Sequence Changes in a Nanobody against a MORN Repeat Protein from Leptospira

The target is a MORN repeat protein from Leptospira, possibly one domain of a longer chain.

Target sequence: MAYENGDRFDGEFFEDIKHGSGIYHYSNGDVFEGEYQFGYKEGPGVYRYANGDQYIGSYSKGKRQGLGKYIYFDGLILDGYWENNHLQGNAKIVNAKGSLVLEGTWKDSRWIGIAPTSSSTNTVEIPNP

Starting nanobody, the binder, numbered sequentially from its first residue: EVQLVESGGGLVEAGGSLRLSCVASGLTEAILAMAWFRQVPGQEREFVSHIGWLTGSTYYADSVKGRFTISRDNAKNAMYLQMNELKPDDTAVYYCAAEELAGRSGFGPGDYDFWGQGTQVTVSS

Backbone model:
């Protein structure tokens, strides 16, 4: 299906609404491939940016949701968790060789900081009674 | 708090060269990249060049490719733009910008989190 803004959708429909697997081509050169429910991205998908970046992960109601990977065009890979399009909680960044570059915490897509190394690797959490 | 301070602007004749500097303070561990943008009055900020702060990878707008070179010195928290073969069309305020790792695309002005105040470059014919 071709749209007036230059976008194009190739995929499944239910009652004239995007539903099931499909590929959405944005006029700016971005491409989304994944699942739709009732016109919204829902479930697994891959978003490829025109600049070479990629997001691989899940969507809920058109927004990034759950575990995912953001692959930068220069080879950095961010493994993280998203809620309503925002990077939340702990995430790891590795380089193209697979080596850890950074691990820490984000809130609403903003860097909070590195957790103390000893608490992340050497401390067993004891449940409160 | 992140602060970016540009320097090195000025007046130069066409065909000449300038070197811009951007000194940063308060950069976090999560800085992904730094970039140069430029703006002519009445126009939107235009992307010029990008350097990955962790990777050293560089990217240039087509209008400056082959004439401008971006570089960095992470020990000094500094970024540089060597501008050669300057043209009157390069006249603008040049801005330093920085972007954090946040899992988003990063070549538009809306993708950068921190900005300097700018330095004027004027190229006379």
């Amino acid at each position: 299906m071709a749209y007036e803004n230059g976008d194009r959708f190739d995929g499944e429909f239910f009652e004239d609404i995007k539903h099931g697997s499909g590929i959405y081509h944005y006029s700016n050169g971005d491409v989304f491939e994944g699942e739709y429910q009732f016109g919204y991205k829902e479930g697994p998908g891959v978003y490829r940016y025109a600049n070479g970046d990629q997001y691989i992960g899940s969507y809920s109601k058109g927004k990034r949701q759950g575990l995912g990977k953001y692959i930068y065009f220069d080879g950095l890979i961010l493994d993280g968790y998203w809620e309503n399009n925002h990077l939340q909680g702990n995430a790891k960044i590795v380089n193209a060789k697979g080596s850890l570059v950074l691990e820490g915490t984000w809130k609403d897509s903003r860097w909070i900081g590195i957790a103390p190394t000893s608490s992340s690797t050497n401390t067993v959490e004891i449940p409160n009674p | 708090e992140v602060q970016l301070v540009e320097s090195g602007g000025g007046l130069v004749e066409a065909g000449g060269s300038l070197r811009l500097s951007c000194v940063a303070s308060g950069l976090t561990e999560a800085i992904l990249a730094m970039a140069w943008f430029r703006q002519v009055p009445g126009q939107e900020r235009e992307f010029v060049s990008h350097i990955g702060w962790l990777t050293g990878s560089t990217y240039y707008a087509d209008s400056v490719k082959g004439r401008f070179t971006i570089s960095r010195d992470n020990a000094k928290n500094a970024m540089y733009l060597q501008m050669n073969e300057l043209k009157p069309d390069d006249t603008a305020v040049y801005y330093c910008a920085a972007e954090e790792l946040a899992g988003r695309s990063g070549f538009g002005p809306g993708d950068y989190d921190f900005w300097g105040q700018g330095t004027q470059v004027t190229v006379s014919s």

Every structure and every statement about binding below is a computational prediction, and none of it comes from an assay.

The first design carries E29D + E99R. Binding-wise, the E29D + E99R variant is predicted to be improved, and both changes are carried forward. Residue 29 lies in CDR1, where E29 of the starting binder hydrogen-bonds to target W111 and rests against target I114. The shorter D29 keeps its negative charge but makes only light contact with L102, W111 and I114 of the target. Residue 99, in CDR3, has no steady target contact either as glutamate or as arginine. The contacts therefore do not explain the gain, and it cannot be assigned to either change.

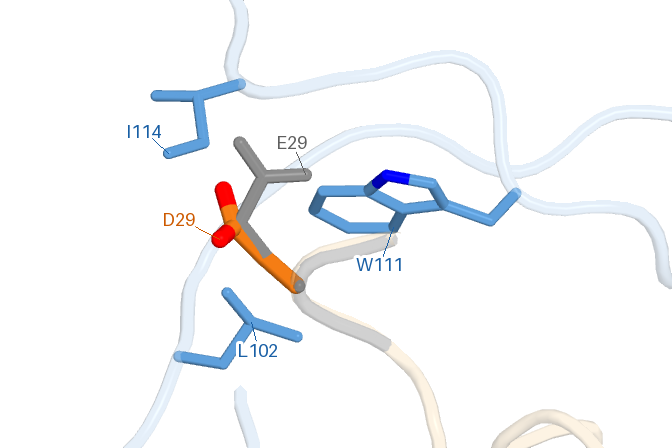
Close-up of E29D, with the old side chain in gray, the new one in orange and target residues L102, W111 and I114 in blue. Each close-up shows one of several predicted models, with close polar atoms joined by dashes; the text goes by what most predictions agree on, which may be fewer bonds.

The next design combines L54F + L101Y + A102P. Relative to the running best, L54F + L101Y + A102P is expected to make the binder a poorer binder of the target, so none of the three is kept. In CDR2, F54 still covers target L76 and adds V101. In CDR3, Y101 keeps the contacts of L101 with target Y72 and I93, and its backbone hydrogen bond to W106. P102 keeps the backbone bond to Y72 and gains contact with L87 and S109. The losses are next door: the backbone bonds from binder G103 to target R64 and from binder R104 to target Y70 both disappear. Proline is rigid, which may have disturbed the loop, though the trial does not isolate it.

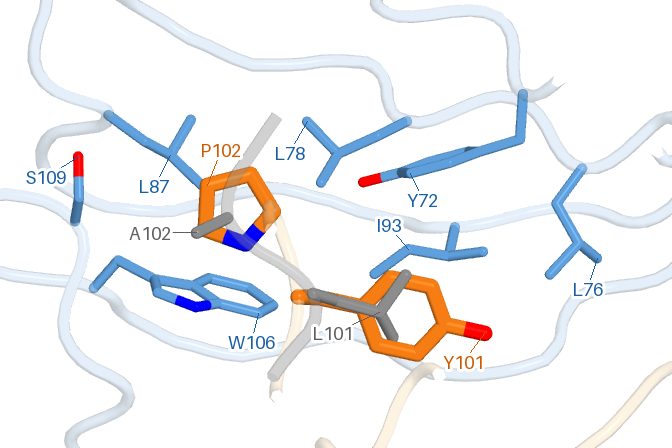
Close-up of L101Y and A102P, with target residues Y72, L76, L78, L87, I93, W106 and S109.

The third design makes A30G + G52S + R104I. As a result of A30G + G52S + R104I, predicted affinity increases, and all three changes join the running best. In CDR1, A30 rests against target W111, while G30 only grazes L102 and W111. In CDR2, S52 finds a slight contact with target D74 where G52 had none. In CDR3, I104 keeps the backbone hydrogen bond that R104 makes to target Y70. Around them, binder D29 now sits against target W111, S57 against F73 and L101 against S109, while T28 loses its packing on W111, and L32 and L101 lose theirs on Y72. These gains and losses roughly balance, so they do not clearly explain the improvement.

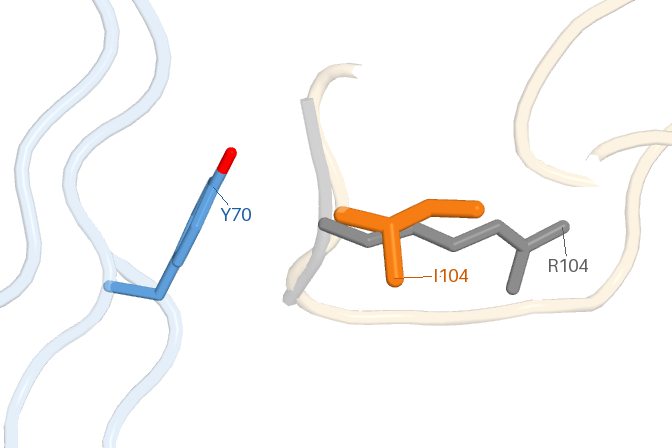
Close-up of R104I, with target residue Y70.

The fourth design tests L54G + S57T + D113G. What the L54G + S57T + D113G variant is predicted to do to binding, relative to the running best, is reduce it greatly; the running best stands. In CDR2, L54 packs against target L76, and G54 reaches nothing. S57 contacts target F73 and D74 and hydrogen-bonds to D74, whereas T57 keeps only F73. In CDR3, D113 forms a salt bridge with target R110 that G113 cannot form, although binder E100 takes up a salt bridge with R110 instead. Binder D29 also loses its packing on W111. Glycine has no side chain, so the two glycine changes plausibly remove a greasy contact and a charged one together.

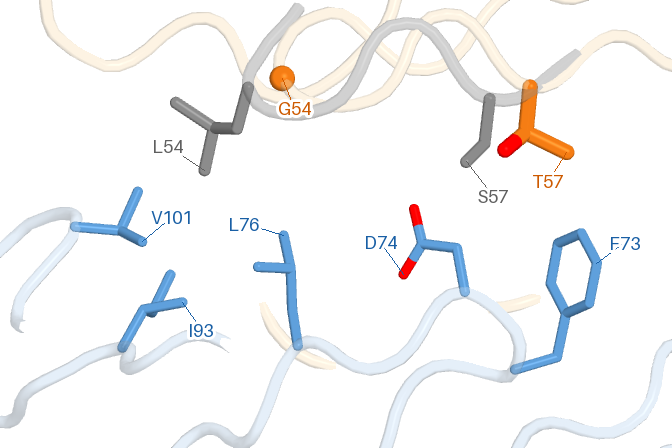
Close-up of S57T and L54G, with target residues F73, D74, L76, I93 and V101.

The fifth design pairs D29E + I104L. Swapped into the running best, the D29E + I104L change is predicted to impair binding to the target severely, and it is dropped. E29, in CDR1, exchanges the contact of D29 with target W111 for one with I114. In CDR3, L104 only brushes target Y70 and lacks the backbone hydrogen bond made by I104. Binder H50 and Y59 gain contact with target F73, and S105 with Y70, without rescuing the design. Leucine is as greasy as isoleucine, so the lost backbone bond seems a likelier factor than polarity, but the shift at residue 29 may matter as well.

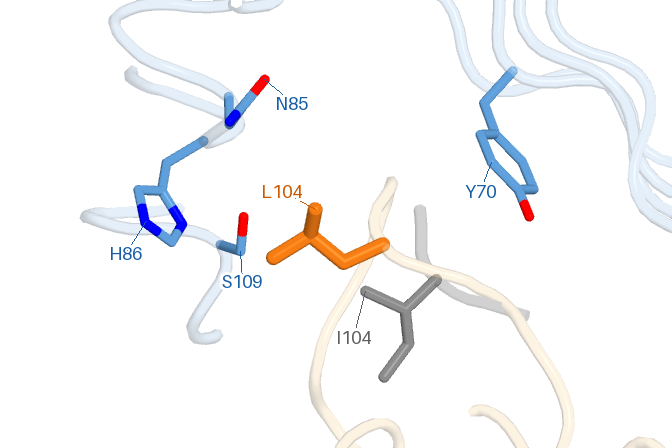
Close-up of I104L, with target residues Y70, N85, H86 and S109.

The sixth design carries T55Y + G103M. Binding-wise, the T55Y + G103M variant is predicted to be badly impaired, and the running best is unchanged. In CDR2, T55 hydrogen-bonds to target D74 and packs against D74 and L76. In CDR3, the backbone of G103 hydrogen-bonds to target R64 and Y72. The complex with Y55 and M103 cannot be modelled with confidence, so its new contacts are unknown. Both replacements are much larger than the residues they displace, and crowding is a reasonable suspicion for either.

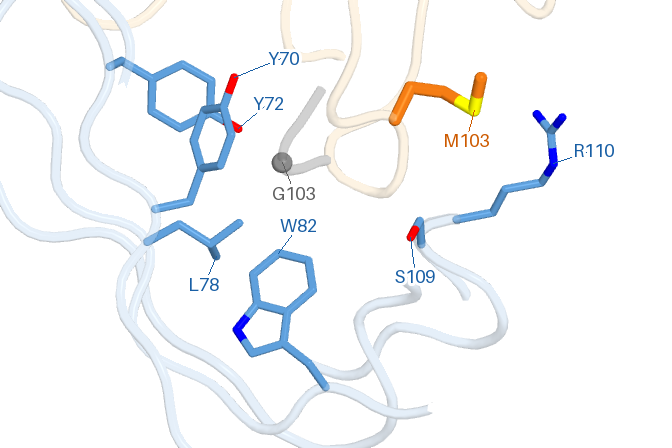
Close-up of G103M, with the variant laid onto the earlier design's pose and target residues Y70, Y72, L78, W82, S109 and R110.

The seventh design has G103T + S105F, both in CDR3. Relative to the running best, G103T + S105F makes the binder a far poorer binder of the target by prediction, so neither change is kept. T103 gives up the backbone bonds of G103 to target R64 and Y72 and rests against Y70 instead. S105 packs against target Y49 and D53 and makes a backbone bond to Y70; F105 has only a faint contact with Y49. Binder I104 gains a backbone bond to Y49 and F107 packs against N51, while D29 loses W111. The larger side chains may not fit where small ones let the loop lie close to the target.

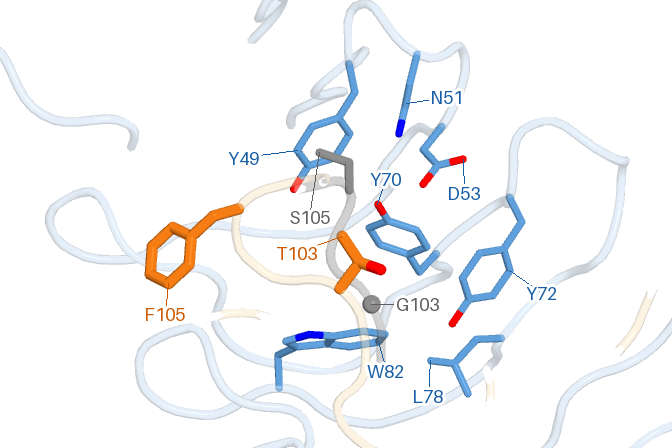
Close-up of G103T and S105F, with target residues Y49, N51, D53, Y70, Y72, L78 and W82.

The eighth design combines G30L + L54V + F107W. As a result of G30L + L54V + F107W, affinity is expected to decrease sharply, and the running best stays as it was. In CDR1, L30 has a slight contact with target W111, much as G30 does with L102 and W111. In CDR2, V54 loses the packing of L54 on target L76 and only grazes D74. In CDR3, W107 lightly meets target Y49 and S109, where F107 lightly meets N51. The binder also settles in a different pose, so the fall cannot be traced to one position. Valine is shorter than leucine, which may contribute to the lost contact at L76.

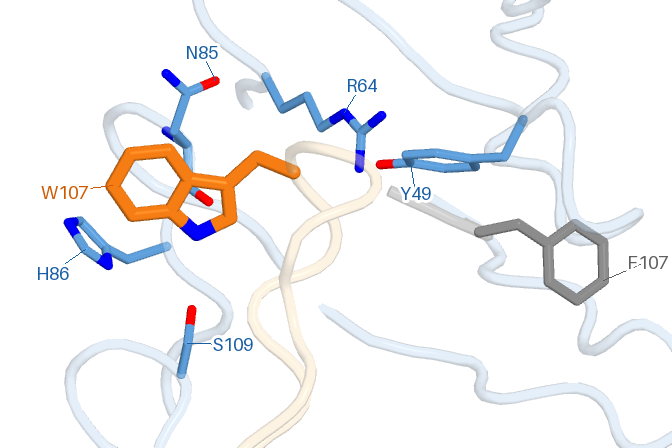
Close-up of F107W, with the old binder laid onto the new pose and target residues Y49, R64, N85, H86 and S109.

The ninth design makes G30L + S57T + Y59H. What the G30L + S57T + Y59H variant is predicted to do to binding, relative to the running best, is essentially nothing, and the changes are not carried forward. Here L30 packs against target L102, W106 and W111. In CDR2, T57 keeps contact with target F73 and D74 but loses the hydrogen bond of S57 to D74, and H59 loses the faint touch of Y59 on N51. Binder S52 gains contact with D74, E100 a salt bridge with R110, and S105 a hydrogen bond to N51, while I104 loses its backbone bond to Y70. New greasy and polar contacts may be offsetting the losses.

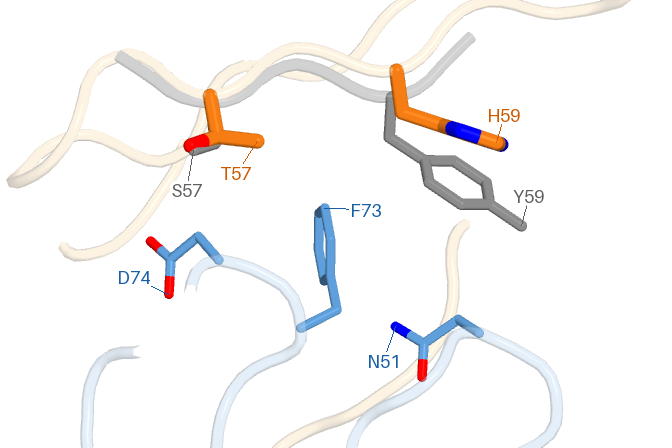
Close-up of S57T and Y59H, with target residues N51, F73 and D74.

The tenth design carries D29E + T55S + E100D. Swapped into the running best, the D29E + T55S + E100D change is predicted to impair binding to the target strongly, and it is set aside. E29 keeps only slight contact with target L102 and W111. S55 retains the hydrogen bond to target D74 and the packing on L76, but not the packing on D74. In CDR3, D100 still meets target W111, as E100 does, and adds a backbone bond to W106 and a salt bridge with R110. Binder L54 also gains I93 and L102. Against this, the backbone bonds from G103 to R64 and from I104 to Y70 are lost. An added charge pair evidently does not guarantee a better prediction.

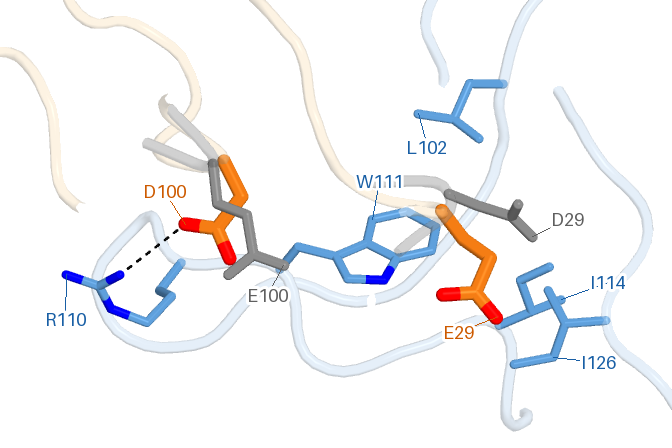
Close-up of E100D and D29E, with target residues L102, R110, W111, I114 and I126.

The eleventh design tests T28L + D29I + E100D. Binding-wise, the T28L + D29I + E100D variant is predicted to be heavily impaired, and the running best stands. In CDR1, L28 loses the light contact of T28 with target W111, while I29 still packs against W111 as D29 does. D100 leaves W111 and instead contacts target R110, with which it forms a salt bridge. These differences are small beside the size of the fall, and the contacts do not account for it fully. Replacing a charged and a polar residue with greasy ones may carry a cost that the contacts do not show.

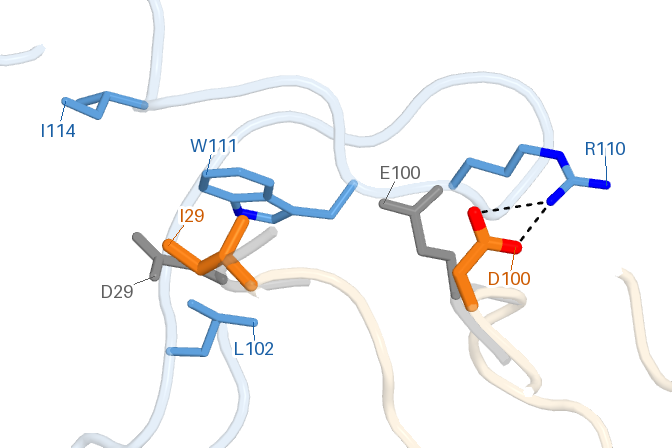
Close-up of E100D and D29I, with target residues L102, R110, W111 and I114.

The twelfth design joins T28N + G103M. Relative to the running best, T28N + G103M is predicted to make the binder a far poorer binder of the target, and it is not adopted. T28 only skims target W111, whereas G103 supplies backbone hydrogen bonds to target R64 and Y72. Again the modelled complex is too uncertain to read contacts from N28 or M103. M103 also accompanies an uncertain model when paired with Y55, which points towards the bulky methionine as a shared cause without proving it.

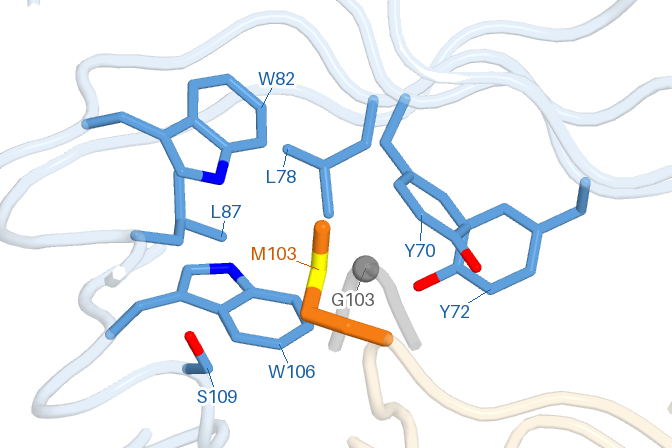
Close-up of G103M, with target residues Y70, Y72, L78, W82, L87, W106 and S109.

The thirteenth design has G30W + S57I + A102V. As a result of G30W + S57I + A102V, predicted affinity decreases greatly, and the running best is retained. W30 packs broadly against target I93, L102 and W111. V102 keeps the contact of A102 with target W106 and its backbone-to-backbone bond with S109, and adds packing on L78, L87 and S109. Binder E100 gains a salt bridge with R110 and S105 a hydrogen bond to N51. The visible loss is at residue 57, where I57 touches target D74 but gives up F73 and the hydrogen bond to D74. Isoleucine's side chain cannot hydrogen-bond, which may be part of the cost; the extra contacts elsewhere do not compensate.

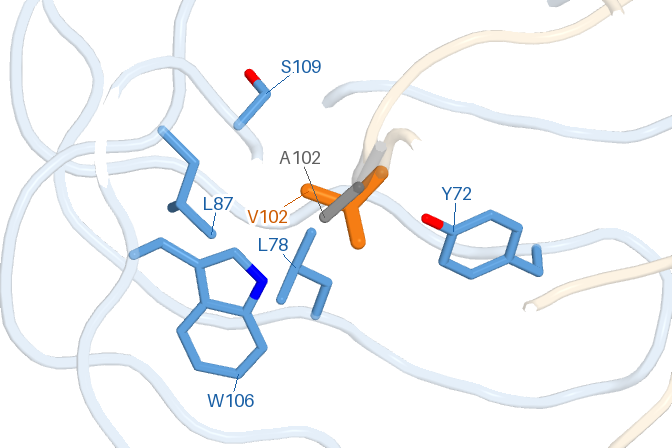
Close-up of A102V, with target residues Y72, L78, L87, W106 and S109.

The fourteenth design pairs L32P + Y59L. What the L32P + Y59L variant is predicted to do to binding, relative to the running best, is reduce it severely, and neither change is kept. L32, in CDR1, lightly touches target Y72, I93 and L102; Y59, in CDR2, lightly touches N51. No dependable model of the new complex emerges, so the contacts of P32 and L59 cannot be stated. The original contacts are too slight to explain so large a fall, and proline's restriction of the CDR1 backbone is one possible reason.

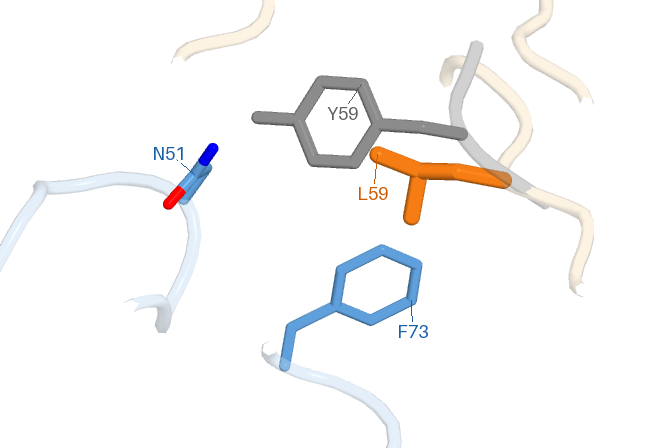
Close-up of Y59L, with target residues N51 and F73.

The fifteenth design changes L101N + G103R, both in CDR3. Swapped into the running best, the L101N + G103R change is expected to impair binding to the target severely, so it is discarded. L101 packs against target S109 and R110, and N101 contacts them only weakly. R103 reaches target H86 and S109 but loses the backbone bonds of G103 to R64 and Y72. Binder D29 also lets go of W111. A long, charged side chain in place of glycine probably prevents the loop from keeping its close approach, while the smaller, polar asparagine may weaken the neighbouring contact.

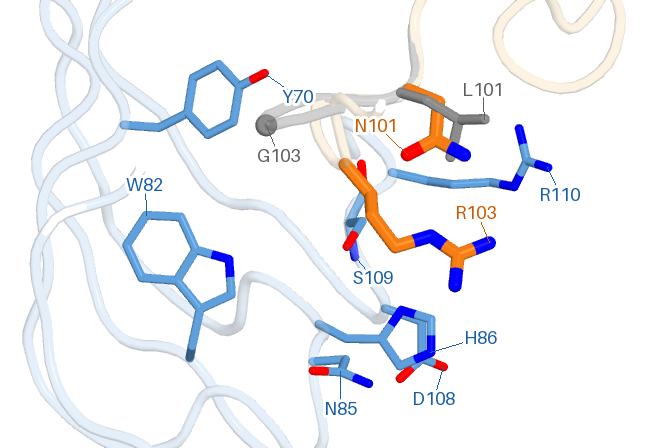
Close-up of G103R and L101N, with target residues Y70, W82, N85, H86, D108, S109 and R110.

The sixteenth design makes S57K + T58A + L101M. Binding-wise, the S57K + T58A + L101M variant is predicted to be greatly impaired, and the running best stays. K57 still lies against target F73 and D74 but loses the hydrogen bond of S57 to D74. A58 gives up a faint contact with F73, and M101 holds target S109 and R110 less firmly than L101. Binder D29 gains I114 and Y59 gains F73. Lysine's positive charge might have been expected to suit the acidic D74, yet no salt bridge appears, and the modest changes in contact do not explain the scale of the loss.

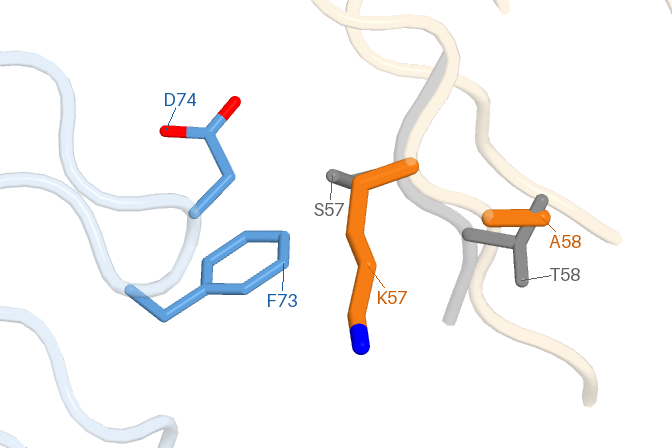
Close-up of S57K and T58A, with target residues F73 and D74.

The seventeenth design carries L32Y + G103A. Relative to the running best, L32Y + G103A makes the binder a much poorer binder of the target in the predictions, and it is left out. Y32 gains real contact with target Y72, D74 and L76, plus a hydrogen bond to D74. A103 packs against target Y70 and L87 and forms a backbone-to-backbone bond with S109, but loses the bonds of G103 to R64 and Y72. Binder H50 and Y59 gain F73, and L101 gains I93 while losing S109 and R110; S57 loses F73. Even alanine's small side chain may be too much at residue 103, though the larger tyrosine could also have shifted the loops.

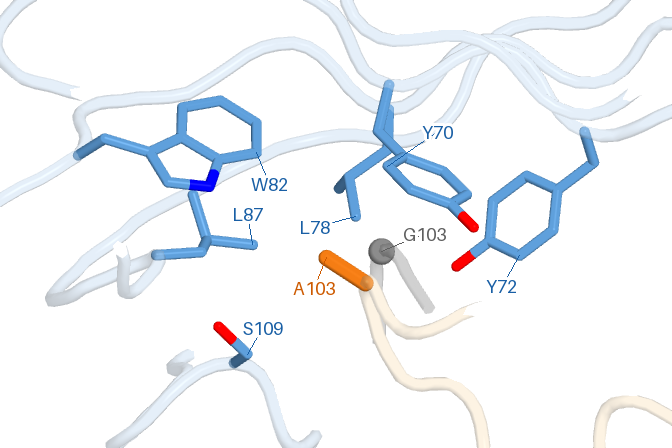
Close-up of G103A, with target residues Y70, Y72, L78, W82, L87 and S109.

The eighteenth design combines G30D + E100S + L101H. As a result of G30D + E100S + L101H, affinity is predicted to decrease sharply, and the running best is unchanged. G30 has light contact with target L102 and W111, E100 packs against W111, and L101 packs against S109 and R110. The variant's pose is too uncertain for the contacts of D30, S100 and H101 to be described. Losing the negative charge of E100 near target R110 and the greasy side chain of L101 may both contribute, but the trial cannot separate them.

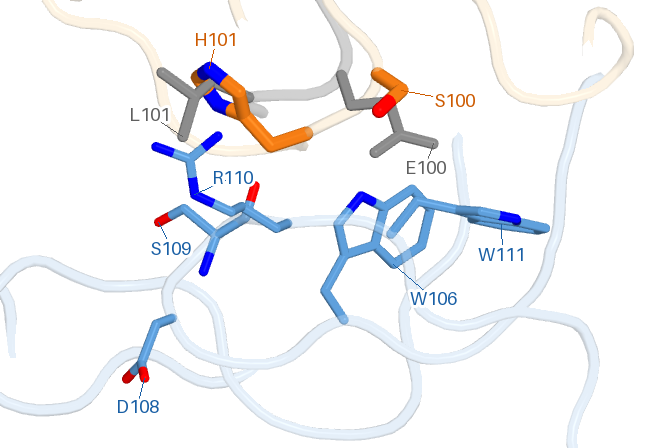
Close-up of L101H and E100S, with the variant laid onto the earlier design's pose and target residues W106, D108, S109, R110 and W111.

With that, the trials end. The overall best is the third design, which differs from the starting nanobody by E29D + E99R + A30G + G52S + R104I. It is predicted to bind far better than the start, through an interface modelled with confidence.

Final nanobody: EVQLVESGGGLVEAGGSLRLSCVASGLTDGILAMAWFRQVPGQEREFVSHISWLTGSTYYADSVKGRFTISRDNAKNAMYLQMNELKPDDTAVYYCAARELAGISGFGPGDYDFWGQGTQVTVSS

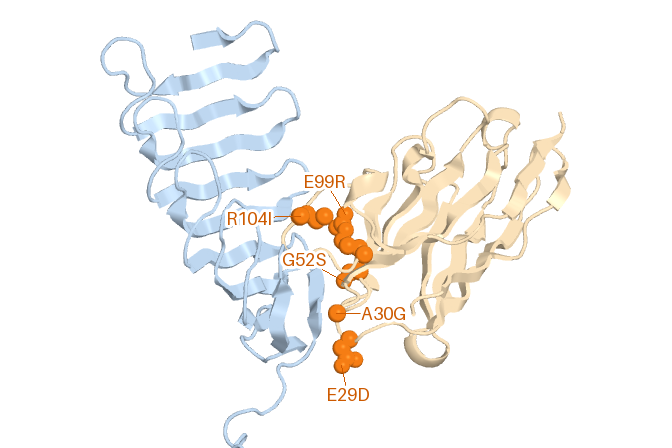
The whole final complex, with the target in pale blue, the binder in pale orange and the side chains that differ from the start as orange spheres.

The predictions favor a binder whose CDR3 lies close to this target, with its backbone doing much of the work. Residue 103 is the clearest case: glycine bonds through its backbone to target R64 and Y72, and alanine, threonine, methionine and arginine all accompany large losses, always alongside another change. Residue 104 favors isoleucine with its backbone bond to Y70; leucine loses that bond in its one trial. Residue 105 favors a small serine near Y49 and D53. At residue 101, leucine against S109 and R110 is preferred to tyrosine, asparagine, methionine and histidine, and at residue 102 a small alanine is preferred to proline or valine, though none of these was tested alone.

Acidic side chains appear to suit the area around target R110 and W111. D113 pairs with R110, and E100 packs against W111; replacing E100 with aspartate or serine coincides with large losses, even when aspartate forms a salt bridge. D29 is favored over glutamate and isoleucine, again only in combination.

In CDR2, residue 54 needs a leucine to cover L76, since phenylalanine, valine and glycine all appear in poorer designs. T55 and S57 offer small, polar side chains that hydrogen-bond to D74. Threonine at 57 is tolerated in one combination but not another, while isoleucine and lysine appear only in much poorer ones. Residue 30 is similarly mixed: glycine is in the best design, and leucine is neutral once and poor once.

What to avoid, on these predictions, is bulk at residue 103, loss of the greasy contacts at 54 and 101, and any assumption that more contacts mean better binding. Several variants gain packing, hydrogen bonds or salt bridges and are still predicted to be much worse.